# Fitting a nanobody to a DUF2695 protein

The target is a DUF2695 domain-containing protein from Amycolatopsis. Its binding site is mostly helical, with charged side chains interspersed among hydrophobic ones.

Target sequence: MPEATSDHNGLLNVLGISSRELESLLKFVDVRLCAEGCDNTLRHAEHWAEANDVGWPRLSDGLAESGAYCDCEIVANLASFFDAA

Starting nanobody: QVQLQESGGGLVQAGGSLRLSCTTSGFTDNFYILSWFRQAPGEEREFVGAILWSDDITDYADSVKGRFTISRDNAKNTFYLQMNSLKTEDTAVYYCAARRLGFLRQDLSNEYDYWGQGTQVTVSS

Predicted starting complex, target first:
Amino acid sequence: MPEATSDHNGLLNVLGISSRELESLLKFVDVRLCAEGCDNTLRHAEHWAEANDVGWPRLSDGLAESGAYCDCEIVANLASFFDAA
Amino acid sequence: QVQLQESGGGLVQAGGSLRLSCTTSGFTDNFYILSWFRQAPGEEREFVGAILWSDDITDYADSVKGRFTISRDNAKNTFYLQMNSLKTEDTAVYYCAARRLGFLRQDLSNEYDYWGQGTQVTVSS
């Protein structure tokens, strides 16, 4: 089966955000990890959701379904969305 | 090839201000975090602050929050560290560095890909 855009759309649907929002989330978390590190929670993602008027319950559920239970895992596990690089 | 070069270091009295510059060249995209580090003699290198190349997202170490500000001038390919209310504890060699965004790397190491040569900042009492 050829690589399909449905895998990318599936992730976005699970998270409830657009591709632009996902890129913004990953950028934000990455910068915060440089200064403040990861405390094994989703604290930086939650701050991002608040700042961008994104519903945290759906986003956090989608992150967990995608294997991300902390901010480090967001960066590590959602990178495949941008795998074309 | 990517290069980073610091300038603007020097001697300044406590309570004073200094602005460091980091001139960049050779980057082919803007998927980088640009950061300042510092290292005092006998100490480990310490993170000072970071700015995302493509946006104005910044963060800083607690020890410098409210005193230091990072900005950039894309037309000059330069980013800056504005240091205010300097303390003797700020004495160090300051380095600018760049690393690729973590979601575009294969690992989560916080290793920086490119480093400047360093510029000395000395704060006298």

The binder's CDR2 loop lies along target Lys27, Phe28, Val31 and Arg32, while CDR3 reaches target Asp30 and a hydrophobic patch of Leu26, Ala79 and Phe82. Numbering is sequential along each chain, with no antibody scheme.

All structures and binding outcomes here are computed, not measured. Each trial swaps binder residues in the current lead, the best design so far.

## CDR2 and the Lys27 helix

After I57Y and L101K, how well does the nanobody bind? Less well than before, the model predicts. Binder Ile57 rests against target Phe28 and Val31, and binder Leu101 against target Asp30. Tyrosine may be too bulky for that seat, but the variant has no reliable pose to show it. Both swaps are dropped.

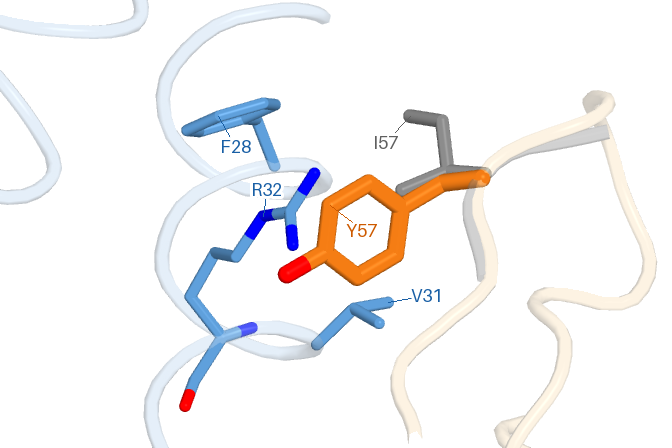
I57Y is overlaid on the earlier pose beside target Phe28, Val31 and Arg32, with the old side chain gray, the new one orange and the target blue. These views use one predicted model apiece and draw its polar contacts as dashes; only those that persist from model to model count as bonds in the text.

Is the D59E and L101H variant a stronger or weaker binder than the current lead? It is predicted to be weaker, so the starting design stays. Binder Asp59 forms a salt bridge with target Arg32 but also sits near the like-charged Glu36. A longer acid might upset that balance, or histidine might fit poorly against target Asp30. The pose is too uncertain to say.

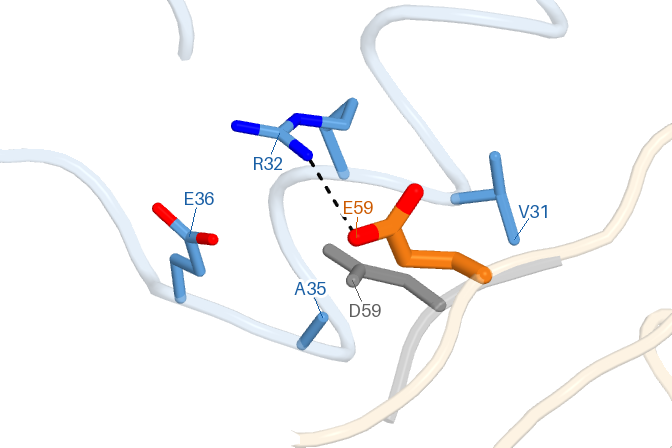
D59E is shown with target Val31, Arg32, Ala35 and Glu36.

Would F31N with L52E be preferred over the current lead? Yes, it is expected to bind better, and both swaps carry forward. Binder Leu52 only leans on target Lys27, whereas Glu52 pairs with its positive charge and also touches target Val31. Binder Asn31 gives up a glancing contact with target Glu23, and binder Leu101 leaves target Asp30. The new salt bridge is a plausible cause, though neither swap is tested alone.

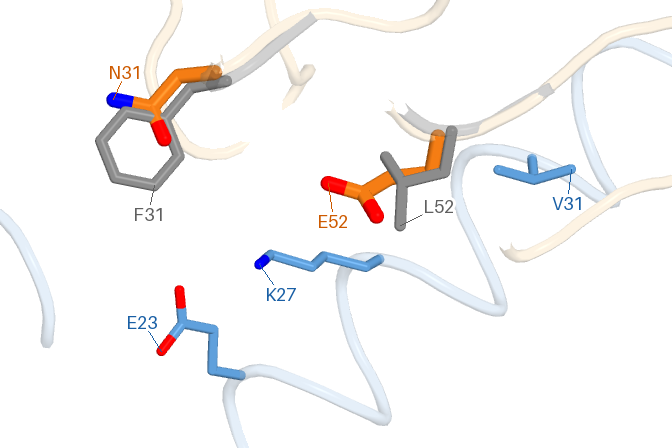
L52E and F31N are shown with target Glu23, Lys27 and Val31.

How well does the binder do after E52V and I57K? Far worse by prediction, and the pair is discarded. Valine cannot keep the salt bridge to target Lys27, and lysine brings a positive charge where binder Ile57 touches that same lysine and the hydrophobic Phe28 and Val31. Either could hurt, but no dependable pose emerges.

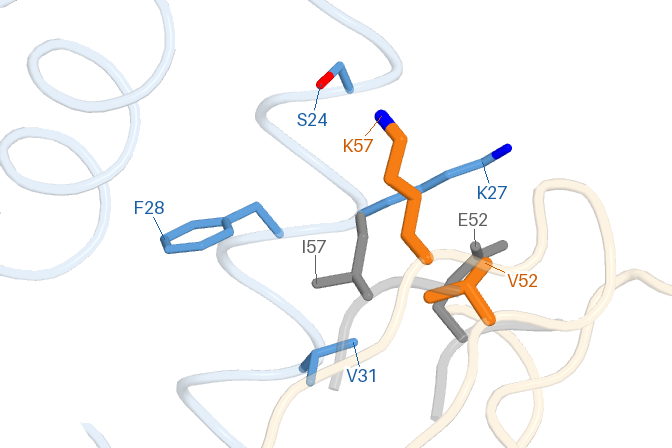
E52V and I57K are shown with target Ser24, Lys27, Phe28 and Val31.

## The Phe82 patch and the Val31 surface

Do F103S and N110D make a stronger or weaker binder? Neither: computed binding is about on par, so the current lead stays. Binder Phe103 covers target Leu26, Lys27, Ala79 and Phe82, while serine makes no lasting contact. Nor does binder position 110, before or after. New contacts from binder Leu101 to target Phe82 and binder Ala50 to target Cys34 may compensate.

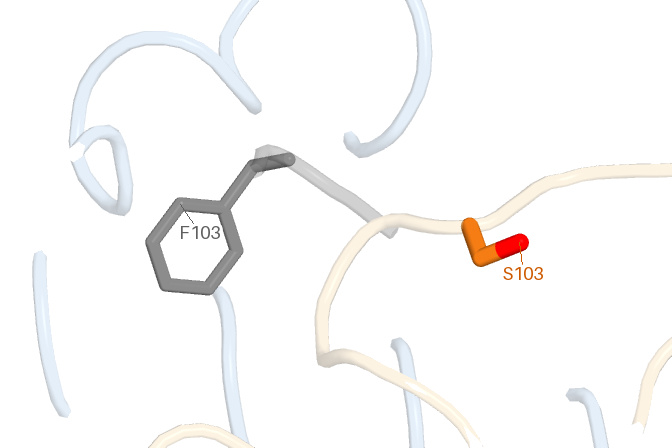
F103S is shown with the old binder laid onto the new pose and no target residue close enough to draw.

Would I57P with Q106Y be preferred? No, the current lead is predicted to bind far better. Binder Gln106 has no stable contact to lose, while Ile57 nestles against target Lys27, Phe28 and Val31. Proline could remove that packing and distort the backbone, although the model cannot place this variant reliably.

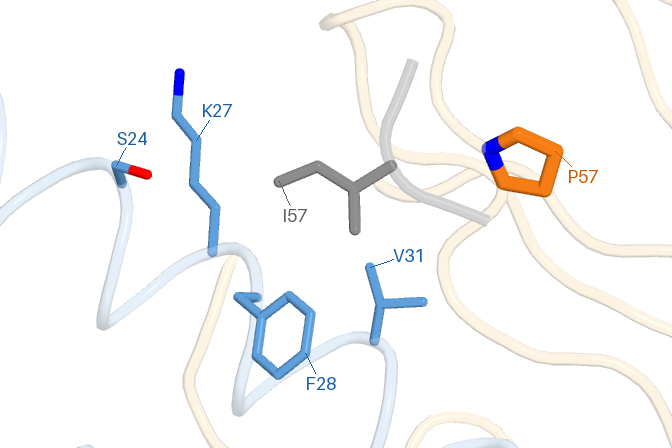
I57P is overlaid on the earlier pose beside target Ser24, Lys27, Phe28 and Val31.

After E52L and F103S, how well does the nanobody bind? Modelled binding falls, so neither swap is kept. Binder Leu52 still touches target Lys27 and Val31 but has no salt bridge, and binder Ser103 lets go of the hydrophobic patch. The pose shifts, with binder Leu101 back on target Asp30. Since F103S is tolerated alongside N110D, suspicion falls on the lost glutamate.

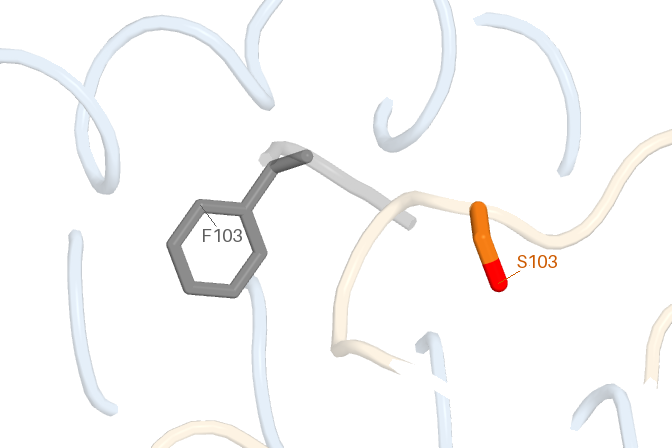
F103S appears with the old binder overlaid on the new pose, with no target residue within drawing range.

Is the E52W and F103H variant stronger or weaker? Far weaker in the prediction, and it is set aside. Tryptophan puts a large neutral ring where an acid meets target Lys27, and histidine offers the hydrophobic patch a more polar surface. Without a trustworthy pose, both explanations are tentative.

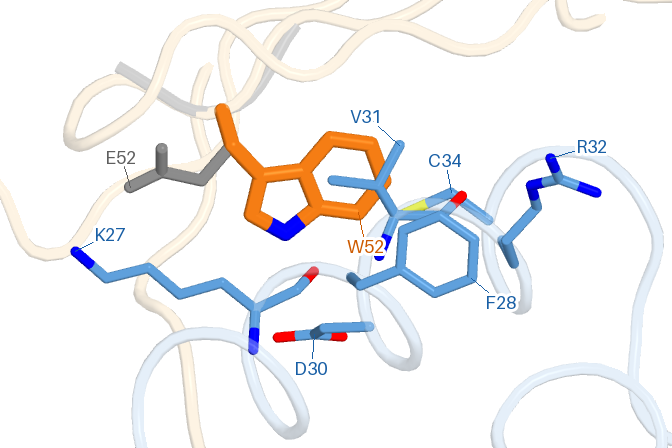
E52W is overlaid on the earlier pose beside target Lys27, Phe28, Asp30, Val31, Arg32 and Cys34.

Would E52V with L101Y engage the target better? No, the current lead is expected to bind far better. Binder Glu52 and Leu101 both touch target Lys27, so this pair reshapes that lysine's surroundings while removing a charge partner. The variant finds no convincing pose, leaving the cause open.

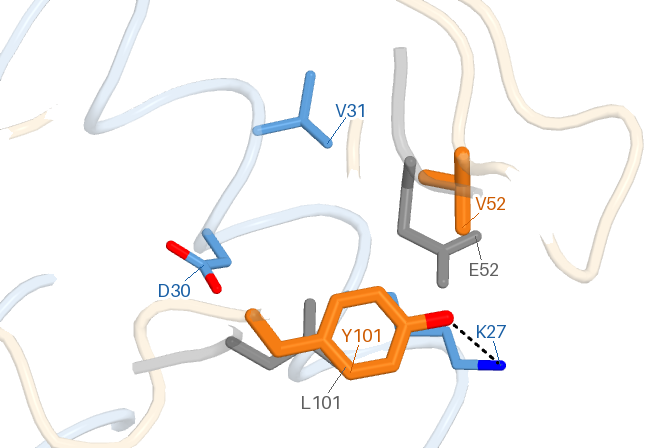
E52V and L101Y are shown with target Lys27, Asp30 and Val31.

## Polar contacts at Ser24, Lys27 and Asp30

How well does the binder do after D55E and G102S? Better, by prediction, and it becomes the current lead. Binder position 55 trades a salt bridge with target Lys27 for packing and a hydrogen bond with target Ser24. Binder Ser102 keeps glycine's backbone hydrogen bond to target Asp30 and adds a bond through its hydroxyl. Either change could account for the gain.

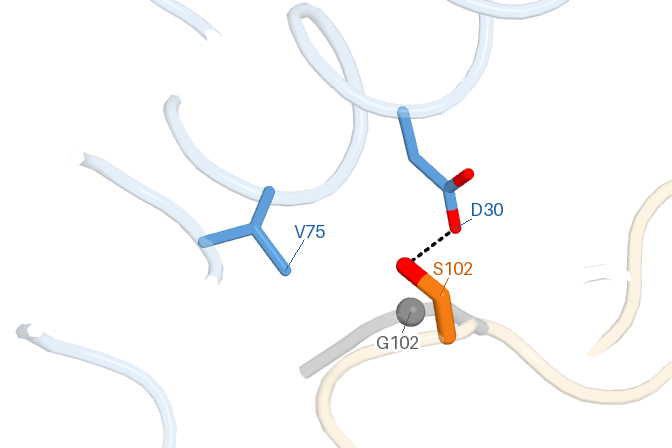
G102S is shown with target Asp30 and Val75.

Do E52N and L108P strengthen or weaken binding? They are predicted to weaken it greatly and are dropped. Binder Asn52 still touches target Val31, but bonds to the backbone of target Lys27 instead of pairing with its charge. Binder Glu55 leaves target Ser24 to take up that pairing, apparently not enough to compensate. Binder Pro108 loses only faint contacts with target Ala76 and Ala79, though it could also reshape CDR3.

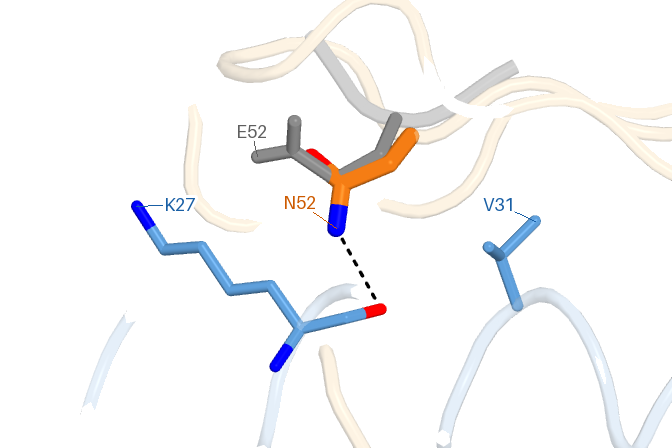
E52N is shown with target Lys27 and Val31.

## CDR3 and the charged edges of the site

Would N31D with F103R be preferred? No, the current lead has better computed binding. Binder position 31 makes no stable contact either way. Binder Arg103 keeps target Ala79 and Phe82 and gains a salt bridge to Glu23, but leaves Leu26 and Lys27. That bridge may not repay the cost of putting a charge on a hydrophobic patch.

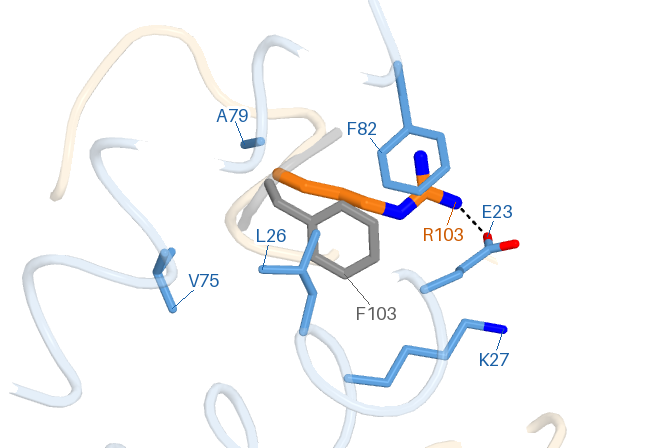
F103R is shown with target Glu23, Leu26, Lys27, Val75, Ala79 and Phe82.

After D59A and F103V, how well does the nanobody bind? About as well as before, the model suggests, so the current lead stays. Binder Ala59 touches target Val31 and Arg32, shedding both the attraction to Arg32 and the repulsion from Glu36, which may cancel out. Binder Val103 still meets target Leu26, Ala79 and Phe82, and binder Leu101 and Leu104 join it on Phe82.

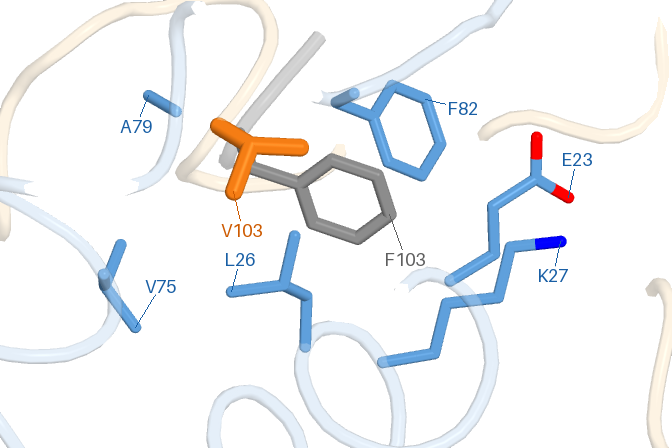
F103V is shown with target Glu23, Leu26, Lys27, Val75, Ala79 and Phe82.

Is the E52Y and D59E variant stronger or weaker? Far weaker as modelled, and it is discarded. Tyrosine removes the acid facing target Lys27, while glutamate lengthens the one near target Arg32 and Glu36. Both echo earlier setbacks, but there is no reliable pose to apportion the loss.

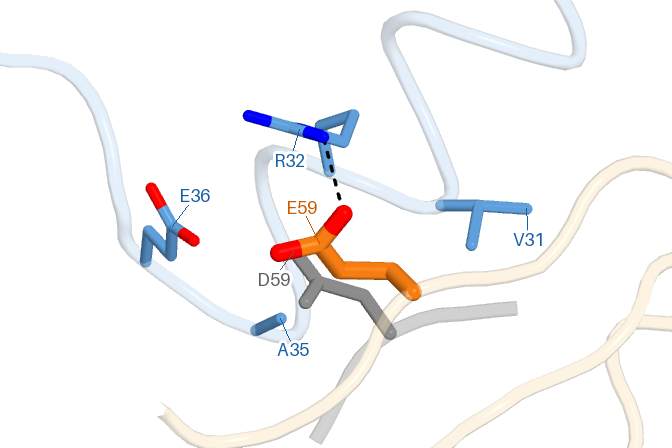
D59E is shown with target Val31, Arg32, Ala35 and Glu36.

Would E55Y with F103E be preferred? No, the current lead is predicted to bind far better. In a shifted pose, binder Tyr55 spreads beyond target Ser24 to Arg20, Glu23 and Lys27, hydrogen-bonding to Glu23. Binder Glu103, however, loses hold of the patch, perhaps because an acid suits neither its hydrophobic surface nor target Glu23 nearby.

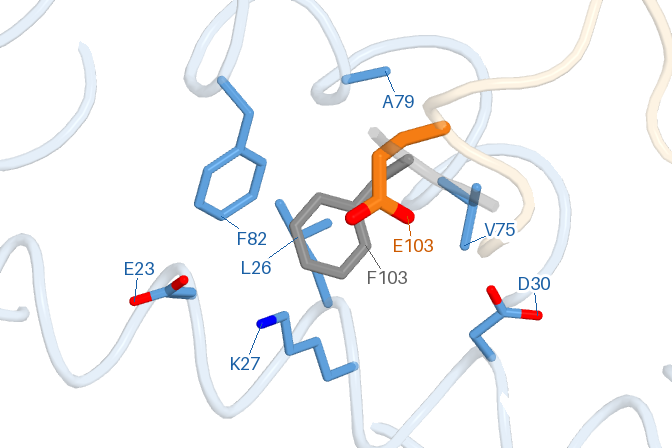
F103E is shown with target Glu23, Leu26, Lys27, Asp30, Val75, Ala79 and Phe82.

How well does the binder do after L101Y and S102R? Predicted binding improves, and both swaps are kept. Binder Tyr101 rests on target Lys27, as leucine does. Binder Arg102 retains the backbone bond to target Asp30 and replaces serine's hydroxyl bond with packing against Asp30 and Val75.

Elsewhere, binder Ala50 meets target Cys34, and binder Thr58 and Asp59 gain hydrogen bonds to target Arg32 and Ala35, respectively. Binder Glu52 stops packing against target Lys27, and binder Ser54 and Glu55 lose hydrogen bonds, so the benefit may reflect a broader resettling.

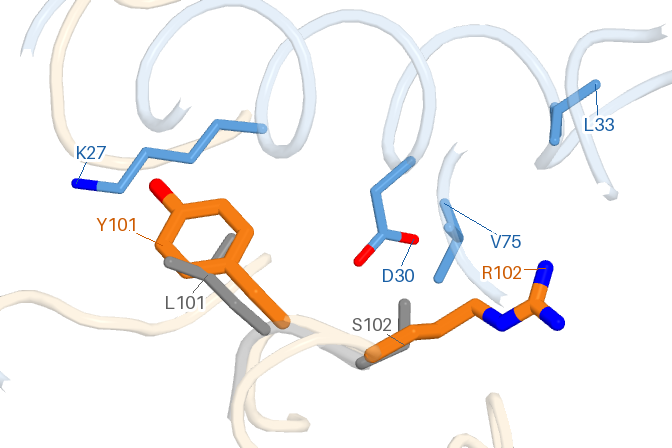
S102R and L101Y are shown with target Lys27, Asp30, Leu33 and Val75.

## What this surface wants

The best design carries F31N, L52E, D55E, L101Y and G102R, and is predicted to bind far better than the start.

Final sequence: QVQLQESGGGLVQAGGSLRLSCTTSGFTDNNYILSWFRQAPGEEREFVGAIEWSEDITDYADSVKGRFTISRDNAKNTFYLQMNSLKTEDTAVYYCAARRYRFLRQDLSNEYDYWGQGTQVTVSS

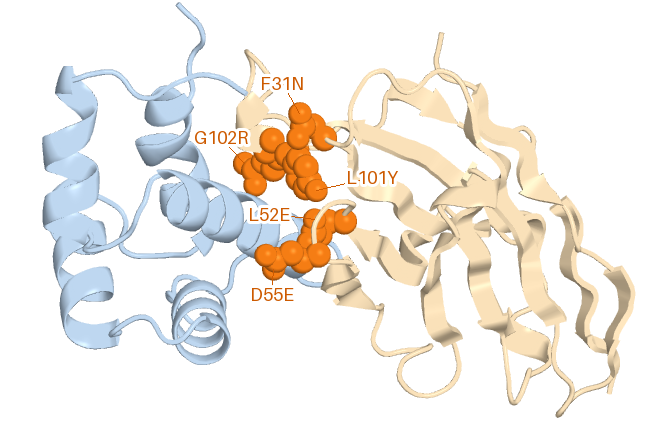
The final complex shows the target in pale blue, the binder in pale orange and the changed side chains as orange spheres.

In CDR2, the predictions favor binder Glu52 and Ile57, near target Lys27 and Val31. Every variant replacing either fares worse, though always alongside another swap. Charge may be only part of the glutamate's value, since its clear contact in the final model is with target Val31. Binder position 59 tolerates alanine, but both variants with glutamate there lose ground.

In CDR3, the favored design holds target Asp30 through a salt bridge from binder Arg99 and a backbone hydrogen bond from position 102, which has room for serine or arginine. Binder Tyr101 works when paired with Arg102. At binder position 103, phenylalanine or valine covers the hydrophobic patch, and even serine is tolerated in one pairing.

The predictions argue against neutral replacements for binder Glu52, against tyrosine, lysine or proline at 57, and against either charge at 103.